# Minibinder design review: an archaeal PadR family regulator

The target is a PadR family transcriptional regulator from Archaea.

Target sequence: MTNEKNRFCKSPDCCNMKGMLQFLIMFILSKEPMNGSQIADEIGRRRGDKPTPGTIYPALKELSKKHIINSTEEGKQKIYSLTDLGKEGLVECKAWFKQVFGDILQ

Starting binder: SVEALMREVKRLFNRLKELMDNPDLREVRRLKRRLKRVDRKLRRAKDRSPRIRLYLFIVGWMLAFIDMLEEEAEEAEEAAEEAAQ

Computed backbone of the complex, before any changes:
């Protein structure tokens, strides 16, 4: 898939409840690589409501399938990192947020 | 009132959009405090209509973006301080 074909923030699906979790994961990983438990802890610290394993790991799997994040193994843990495509996606998500919620709040 | 809270959400959203284009750490932190206050007031409102739920959802997204914006503004201030030395 080329960069043009892998655009992931073209639709409202990016900013539903599932999309908000994915955005938070991408943002957290833009700062440094982390394992799934660390990502969940950081989301909890920021939002006050830590996602369960049944919520976060499916989101991580979906982001990996979309090539938004990569994983490497360090011992028994998977360490996730944000790809260049994922960094582009954060930029697109900011633009989408301004447009969609601007329309809703009119 | 609930109507006043909804108007405040619109004002805060417009301010957030401006700060996304030109971040300023003091203004971002001020906006974050105002968002948290509005969030608390909406959560305590006795009106449980779908409209309140929609506004809580919107404020949740705004809080997520303000966290990112705060870190970007911190980085911008650090860069400006280095350039001034």
């Amino acid at each position: 898939m080329t960069n043009e074909k892998n655009r992931f923030c073209k639709s409202p699906d990016c900013c539903n409840m599932k999309g908000m979790l994915q955005f938070l994961i991408m943002f957290i990983l833009s700062k440094e690589p982390m394992n799934g438990s660390q990502i969940a802890d950081e989301i909890g610290r920021r939002r006050g409501d830590k996602p369960t394993p049944g919520t976060i790991y499916p989101a991580l799997k979906e982001l990996s399938k979309k090539h938004i994040i990569n994983s490497t193994e360090e011992g028994k843990q998977k360490i996730y990192s944000l790809t260049d495509l994922g960094k582009e996606g954060l930029v697109e998500c900011k633009a989408w947020f301004k447009q969609v919620f601007g329309d809703i709040l009119q | 009132s609930v109507e006043a809270l909804m108007r405040e959400v619109k004002r805060l959203f417009n301010r957030l959009k401006e700060l996304m284009d030109n971040p300023d750490l003091r203004e971002v932190r001020r906006l974050k405090r105002r968002l948290k206050r509005v969030d608390r007031k909406l959560r305590r409102a006795k009106d449980r209509s779908p409209r309140i739920r929609l506004y809580l959802f919107i404020v949740g997204w705004m809080l997520a973006f303000i966290d990112m914006l705060e870190e970007e503004a911190e980085e911008a201030e650090e860069a400006a301080e280095e350039a001034a030395q």

All structures and binding changes here come from a model's assessment of each variant's interface, and none is measured.

## Helix 3 and the target's Phe23 surface

For M68T, predicted binding to the target is steady, and the starting design remains the running best. Met68, on binder helix 3, lies against the target's Phe23, Phe27 and Lys94, while the shorter threonine reaches only Phe27. The long side chain therefore seems dispensable.

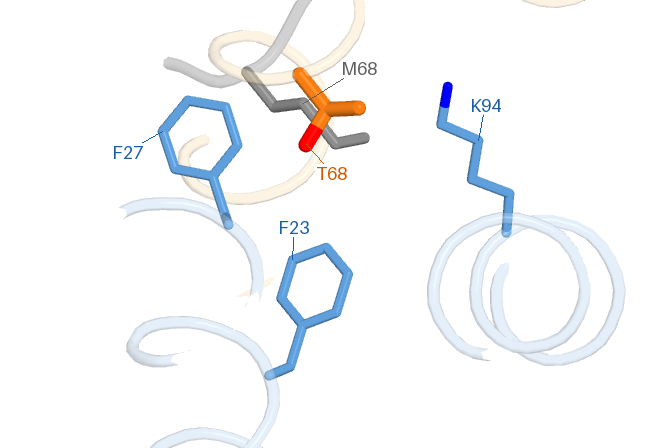
M68T beside target Phe23, Phe27 and Lys94, with the old side chain gray, the new one orange and target residues blue. Here and below, any dashes link polar atoms that lie close in one sampled model; some don't hold up in repeat predictions, and the text doesn't count them.

F57L+M62Y+E72K in the binder is expected to lower affinity sharply, and the model cannot place this candidate reliably. In the running best, Phe57 covers target Asn16, Met17 and Phe101, Met62 touches Phe97, and Glu72 forms a salt bridge with Lys94. A lysine facing Lys94 could turn attraction into repulsion, but the effects of the three edits cannot be separated.

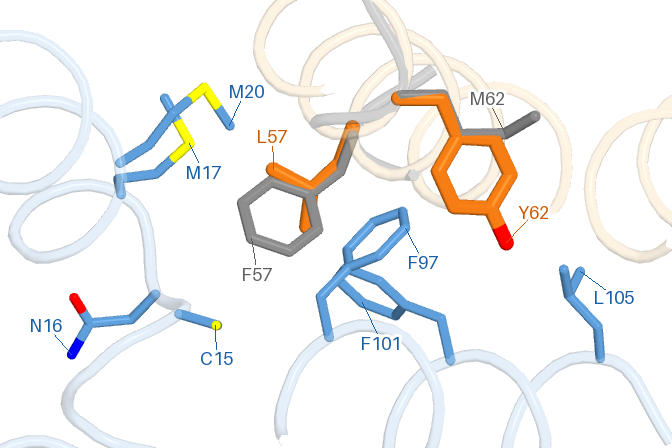
F57L and M62Y laid onto the earlier pose, near target Asn16, Met17, Phe97 and Phe101.

Per the model, binding after G60E+F65M moves upward, and this candidate becomes the running best. Binder Gly60 hardly reaches the target's Met20, whereas glutamate rests against it and adds a backbone hydrogen bond with target Arg47. Met65 keeps the phenylalanine's contacts with target Phe23, Cys93 and Phe97 but leaves Lys94, which the binder's own Met20 now touches. The gain could come from the added reach at 60, the more flexible side chain at 65, or both.

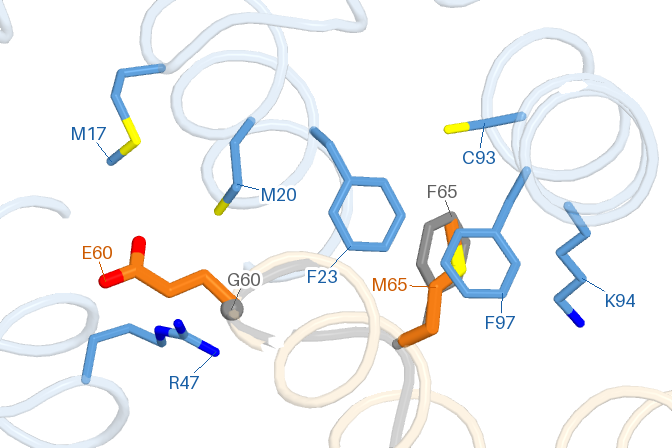
F65M and G60E with target Met20, Phe23, Arg47, Cys93, Lys94 and Phe97.

## The hydrophobic face around target Phe97 and Phe101

For F13W, computed binding is much lower, so the edit is dropped. Phe13, on binder helix 1, sits among target Phe97, Lys98, Phe101, Gly102 and Leu105. Tryptophan touches the same residues, though binder Lys17 loses contact with Lys98. That small change does not explain so large a drop; the bigger ring may simply fit poorly.

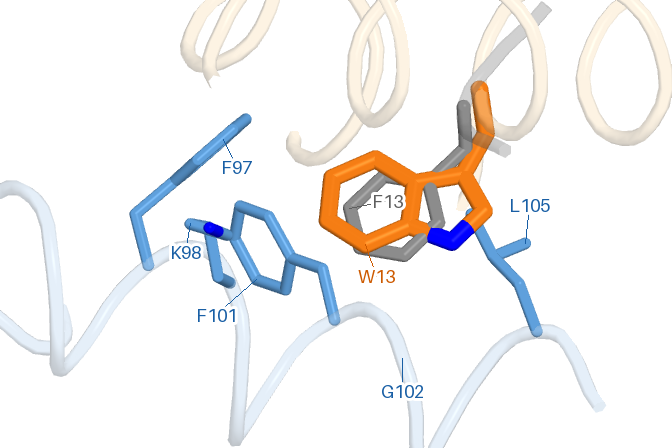
F13W among target Phe97, Lys98, Phe101, Gly102 and Leu105.

M65I+M68F+E75V is expected to weaken binding severely, leaving no dependable model of the complex. The edits put a branched side chain where Met65 meets target Phe23, Cys93 and Phe97, place a rigid ring where Met68 meets Phe23, Phe27 and Lys94, and remove Glu75's salt bridge to target Lys31. Crowding and the lost charge pair are both plausible causes.

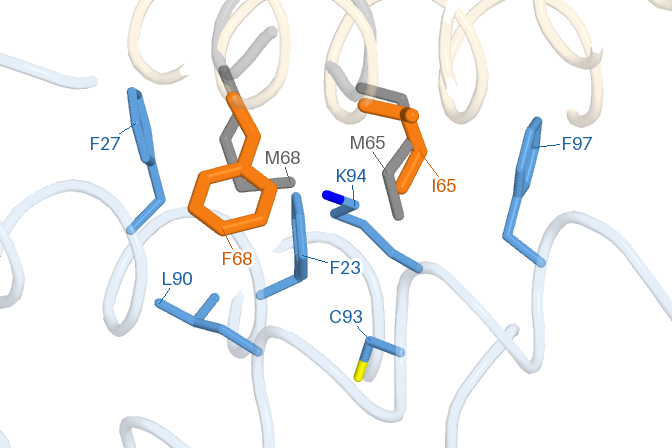
M68F and M65I near target Phe23, Phe27, Cys93, Lys94 and Phe97.

Predicted binding after Y55N+M65Y moves far downward from the running best, again with no trustworthy placement. Binder Tyr55 lies on target Leu105, and asparagine offers much less nonpolar surface. Tyrosine at 65 would bring a hydroxyl into the greasy site between target Phe23 and Phe97. Either could be costly.

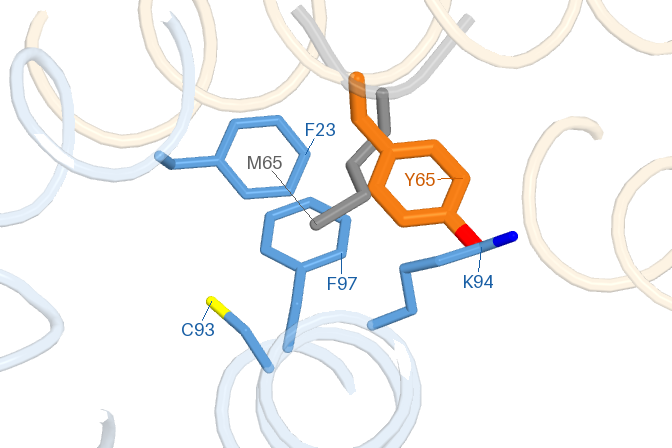
M65Y near target Phe23, Cys93, Lys94 and Phe97.

For W61D+E75T, modelled binding is far lower and the binder's position becomes uncertain. Trp61 sits at the heart of the interface, against target Gly19, Met20, Phe23, Cys93, Trp96, Phe97 and Phe101. Aspartate would leave a cavity and bury a charge there, which makes it the likelier culprit, although the candidate also gives up Glu75's pairing with target Lys31.

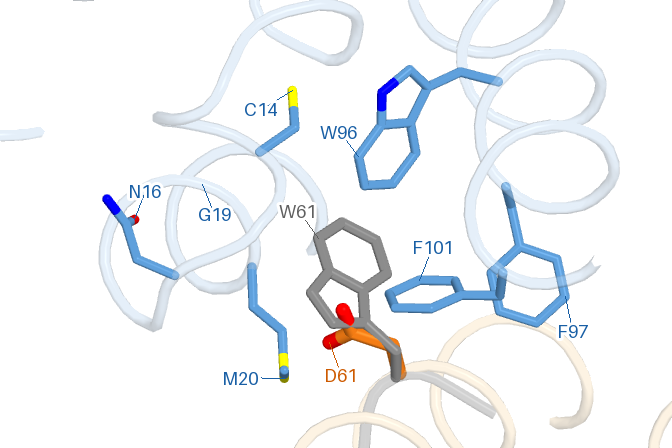
W61D laid onto the earlier pose, near target Gly19, Met20, Trp96, Phe97 and Phe101.

K10R+A64V+M68S is expected to raise affinity, and all three edits enter the running best. On helix 1, Arg10 settles against target Leu105, which lysine only grazes. Val64 extends alanine's contact with target Phe23 to Met20 and Leu24, and Ser68 keeps Phe23 and Phe27 while releasing Lys94. Binder Glu60 loses its backbone hydrogen bond with target Arg47, and Met65 loses contact with target Cys93. Fuller nonpolar packing may outweigh those losses, though no single edit can take the credit.

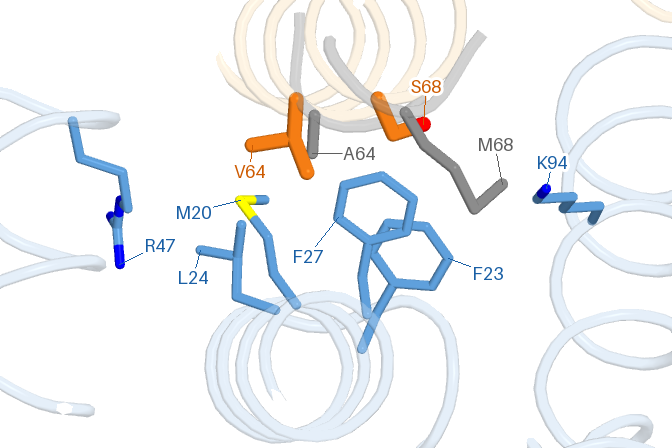
A64V and M68S with target Met20, Phe23, Leu24, Phe27 and Lys94.

Per the model, binding after F13Y+E72A falls steeply, and no reliable complex emerges. Tyrosine adds a hydroxyl to the ring that fits among target Phe97, Phe101 and Leu105. Alanine removes the Glu72 side chain, which touches target Phe27 and pairs with Lys94. Both sites may contribute to the loss.

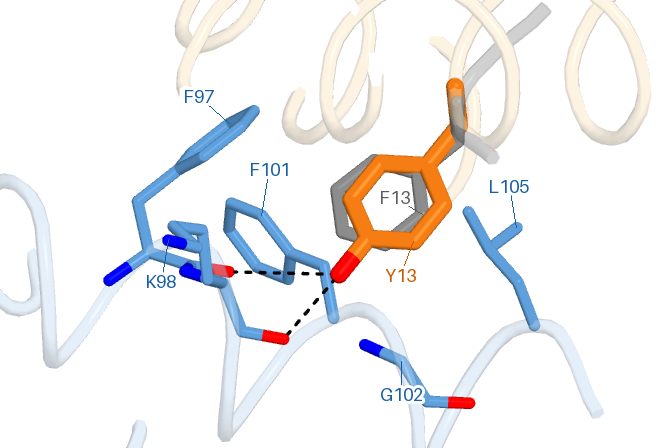
F13Y near target Phe97, Lys98, Phe101, Gly102 and Leu105.

For M65D, predicted binding is much lower, and the model finds no convincing arrangement. In the running best, Met65 lies against target Phe23, Lys94 and Phe97. This lone edit suggests that a short, charged side chain is a poor match for the aromatic surroundings, even with a lysine nearby.

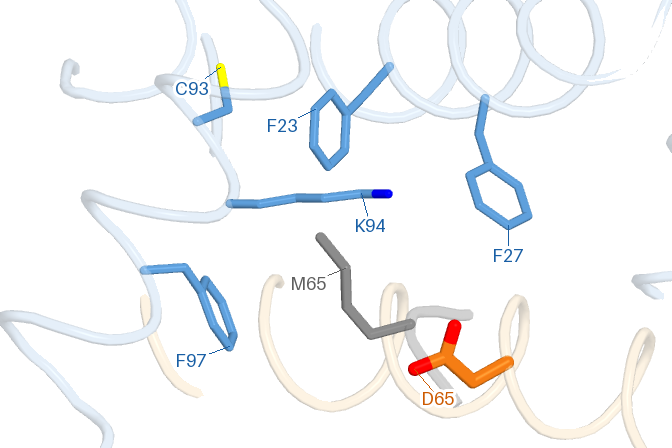
M65D near target Phe23, Phe27, Cys93, Lys94 and Phe97.

L54M+M65F+D67N is expected to reduce affinity greatly. Met54 makes fuller contact with target Ile104 than leucine does, Phe65 adds target Cys93 to methionine's contacts, and Asn67, like aspartate, only brushes target Arg46. Elsewhere, binder Glu60 gains target Met17 as Phe57 loses it, and Val64 loses target Met20. The starting design accommodates Phe65, so the ring may be less suitable with its present neighbors, but the contacts do not settle the cause.

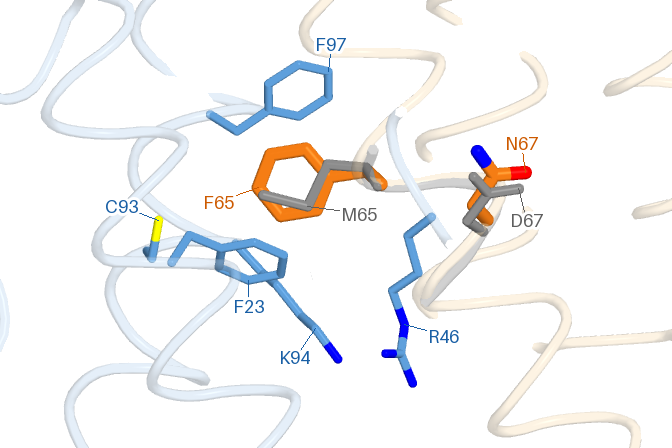
M65F and D67N with target Phe23, Arg46, Cys93, Lys94 and Phe97.

## The charged rim and the adjoining core

Computed binding after E72V moves downward, and the running best keeps its glutamate. Valine still touches target Phe27 but cannot form the salt bridge with Lys94. The charge pair thus appears useful, in keeping with the poor predictions for the candidates carrying lysine or alanine here.

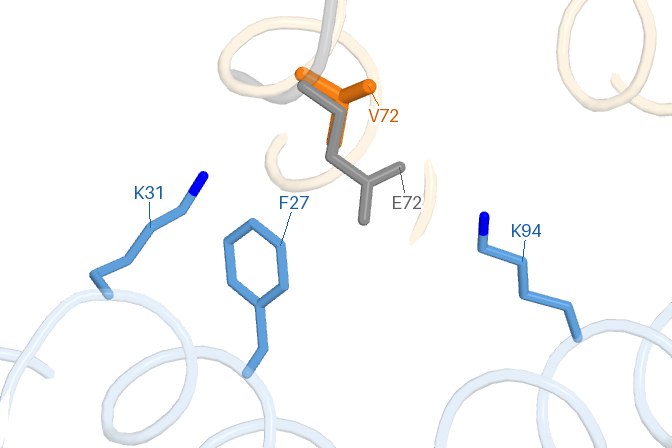
E72V beside target Phe27, Lys31 and Lys94.

For F13I+K17Q+I58A, predicted binding is far lower, with no credible docking. The edits remove the aromatic ring at binder position 13, replace the lysine that lies along target Lys98, and trim Ile58 where it covers target Phe101 and Leu105. Since Phe13 also touches these target residues, the combination probably hollows out a shared patch.

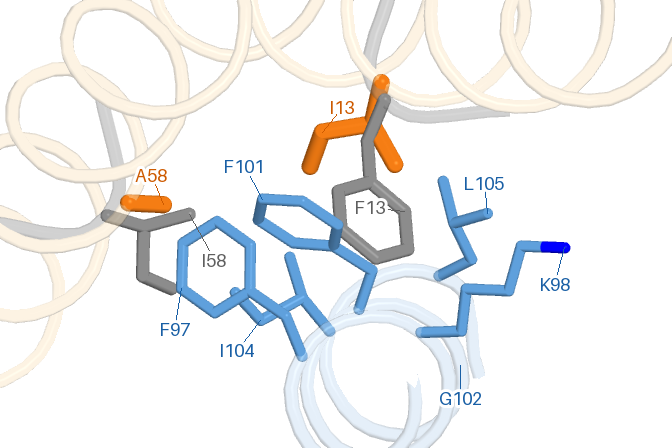
F13I and I58A near target Phe97, Phe101, Ile104 and Leu105.

M20E+F57Y+E60V is expected to lower affinity, and the binder shifts on the target. Binder Glu20 forms a salt bridge with target Lys98 but gives up methionine's packing on Lys94 and Phe97. Tyr57 retains only Met17 from a target patch that also includes Cys15, Asn16, Met20 and Phe101. Val60 touches target Leu24 and Arg47, replacing glutamate's contact with Met20 and its salt bridge to Arg47.

In the shifted complex, binder Arg43 hydrogen-bonds to the backbone of target Arg47, while Trp61 reaches target Lys98 and Val64 reaches Phe27. However, binder Phe13 and Leu16 both leave target Phe97, and Asp21 loses its pairing with Lys98. The new contacts apparently fail to make up for those lost.

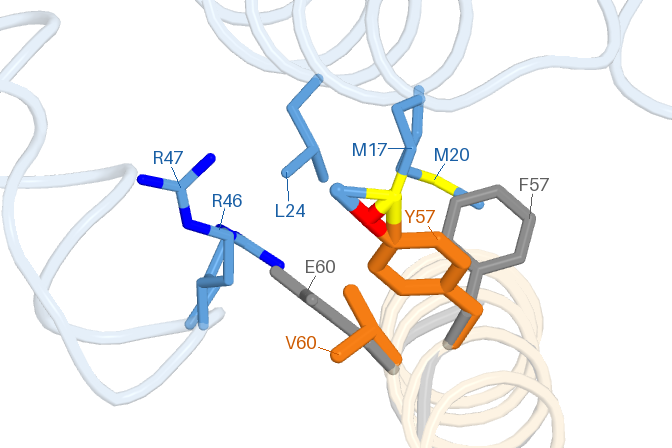
F57Y and E60V near target Met17, Met20, Leu24 and Arg47, with the old binder laid onto the new pose.

Per the model, binding after E71S moves neither up nor down, and the running best is unchanged. Serine keeps the contact with target Phe27 and replaces glutamate's salt bridge to Arg46 with a hydrogen bond. Binder Asp67 now pairs with Arg46, which may compensate.

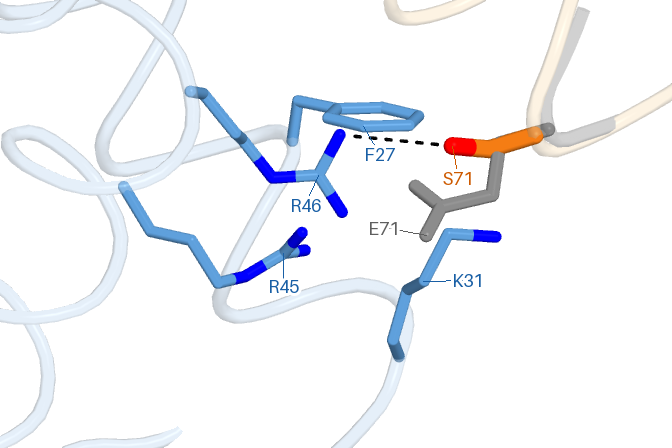
E71S with target Phe27, Lys31, Arg45 and Arg46.

For D21Y, modelled binding is lower. Asp21 on binder helix 1 forms a salt bridge with target Lys98, whereas tyrosine finds no lasting contact with the target. A negative charge seems more useful at this edge than extra aromatic surface.

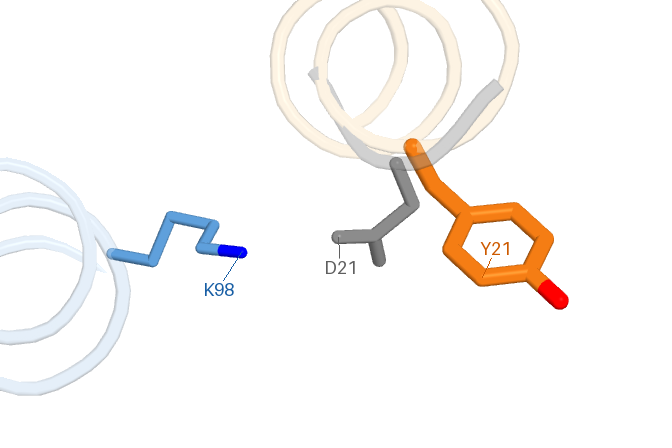
D21Y beside target Lys98.

L16W+D21N+E71L is expected to cause a large drop in affinity. Trp16 adds target Lys98 to leucine's contact with Phe97, but Asn21 loses the salt bridge to Lys98, and Leu71 keeps target Phe27 without pairing with Arg46. Binder Asp67 picks up both Phe27 and Arg46, and Met65 regains target Cys93. Meanwhile, binder Met20 leaves target Phe97, Ser68 leaves Phe23, and Glu75 no longer pairs with Lys31. Lost charge pairs and disturbed packing may act together.

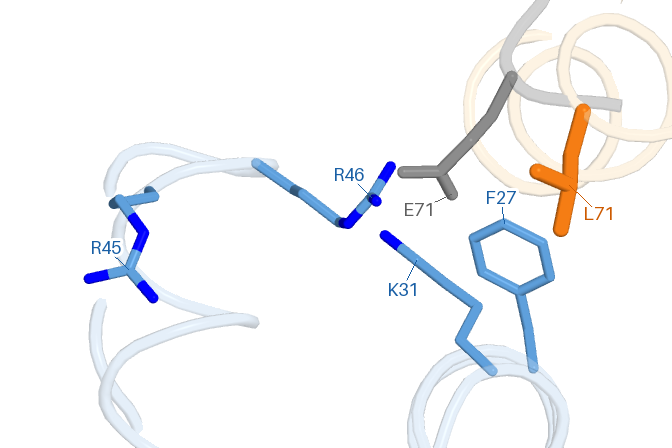
E71L with target Phe27, Lys31, Arg45 and Arg46.

Predicted binding after D67T moves upward, making this candidate the running best. Asp67 makes only glancing contact with target Arg46, and threonine has no persistent target contact at all. Binder Glu71, however, gains a salt bridge with target Lys31. The benefit may be indirect, with threonine letting that glutamate, a helical turn away, sit more favorably.

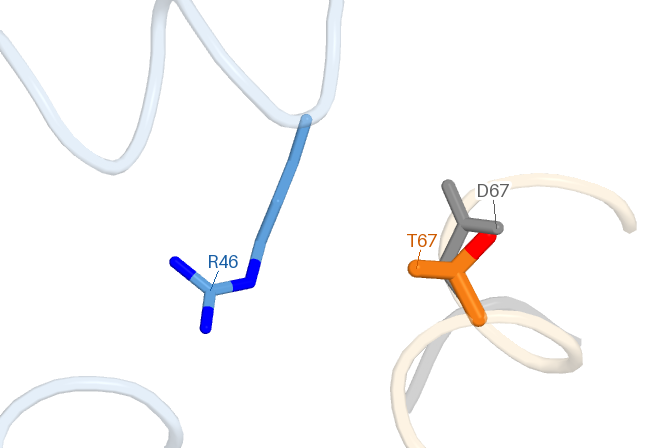
D67T beside target Arg46.

For F13I alone, computed binding is much lower, and the model cannot settle on a complex. Isoleucine is hydrophobic but lacks the flat ring that spans target Phe97, Lys98, Phe101, Gly102 and Leu105. Together with the tryptophan result and the tyrosine-containing candidate, this suggests a site that selects for shape as well as nonpolar character.

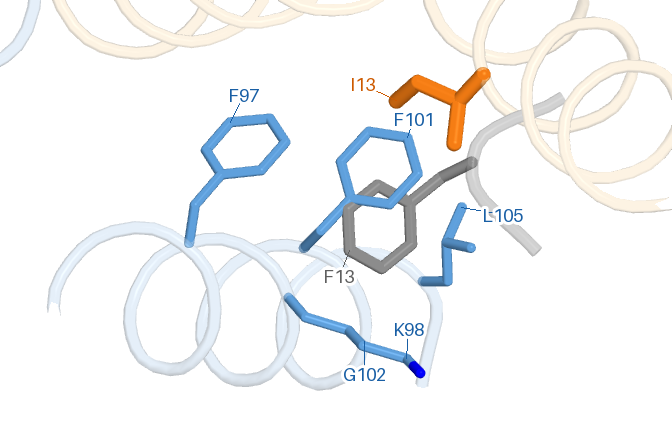
F13I near target Phe97, Lys98, Phe101, Gly102 and Leu105.

## The interface as a whole

The best design carries K10R+G60E+A64V+F65M+D67T+M68S. Its predicted binding is far better than that of the starting design, and its interface is modelled with confidence.

Final binder: SVEALMREVRRLFNRLKELMDNPDLREVRRLKRRLKRVDRKLRRAKDRSPRIRLYLFIVEWMLVMITSLEEEAEEAEEAAEEAAQ

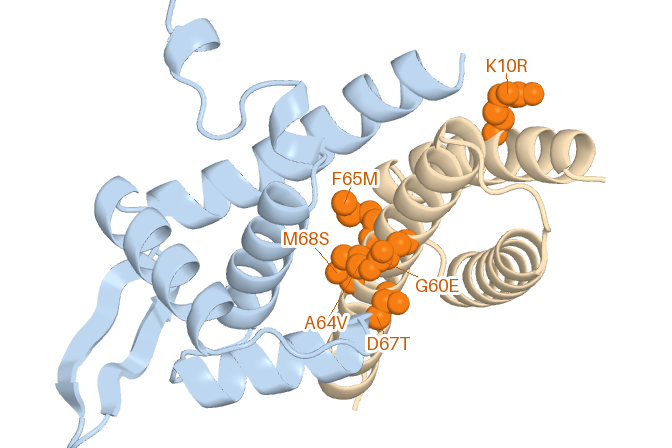
The final complex, with the target pale blue, the binder pale orange and side chains that differ from the start shown as orange spheres.

The predictions favor a closely fitted hydrophobic core over target Met20, Phe23, Phe97, Phe101 and Leu105. Binder position 13 shows the clearest preference, for phenylalanine. Trp61 is central, with binder Leu16, Met20, Tyr55, Phe57 and Ile58 around it, although these are changed only in combinations. Methionine at 65 and valine at 64 belong to improved candidates, as does Arg10 against target Leu105. Position 68 tolerates a small polar side chain.

Around that core, the model favors acidic binder residues facing the target's basic ones. Single edits support Asp21 opposite Lys98 and Glu72 opposite Lys94. Glu60 pairs with target Arg47, Glu75 with Lys31, and Glu71 with Lys31, Arg45 and Arg46, though serine is tolerated at 71 when Asp67 is present. At 67 itself, threonine is preferred to aspartate.

The changes to avoid, according to these predictions, are resizing or reshaping Phe13, putting a charge into the core at 65 and probably at 61, and exchanging the salt bridges at 21 and 72 for hydrophobic side chains.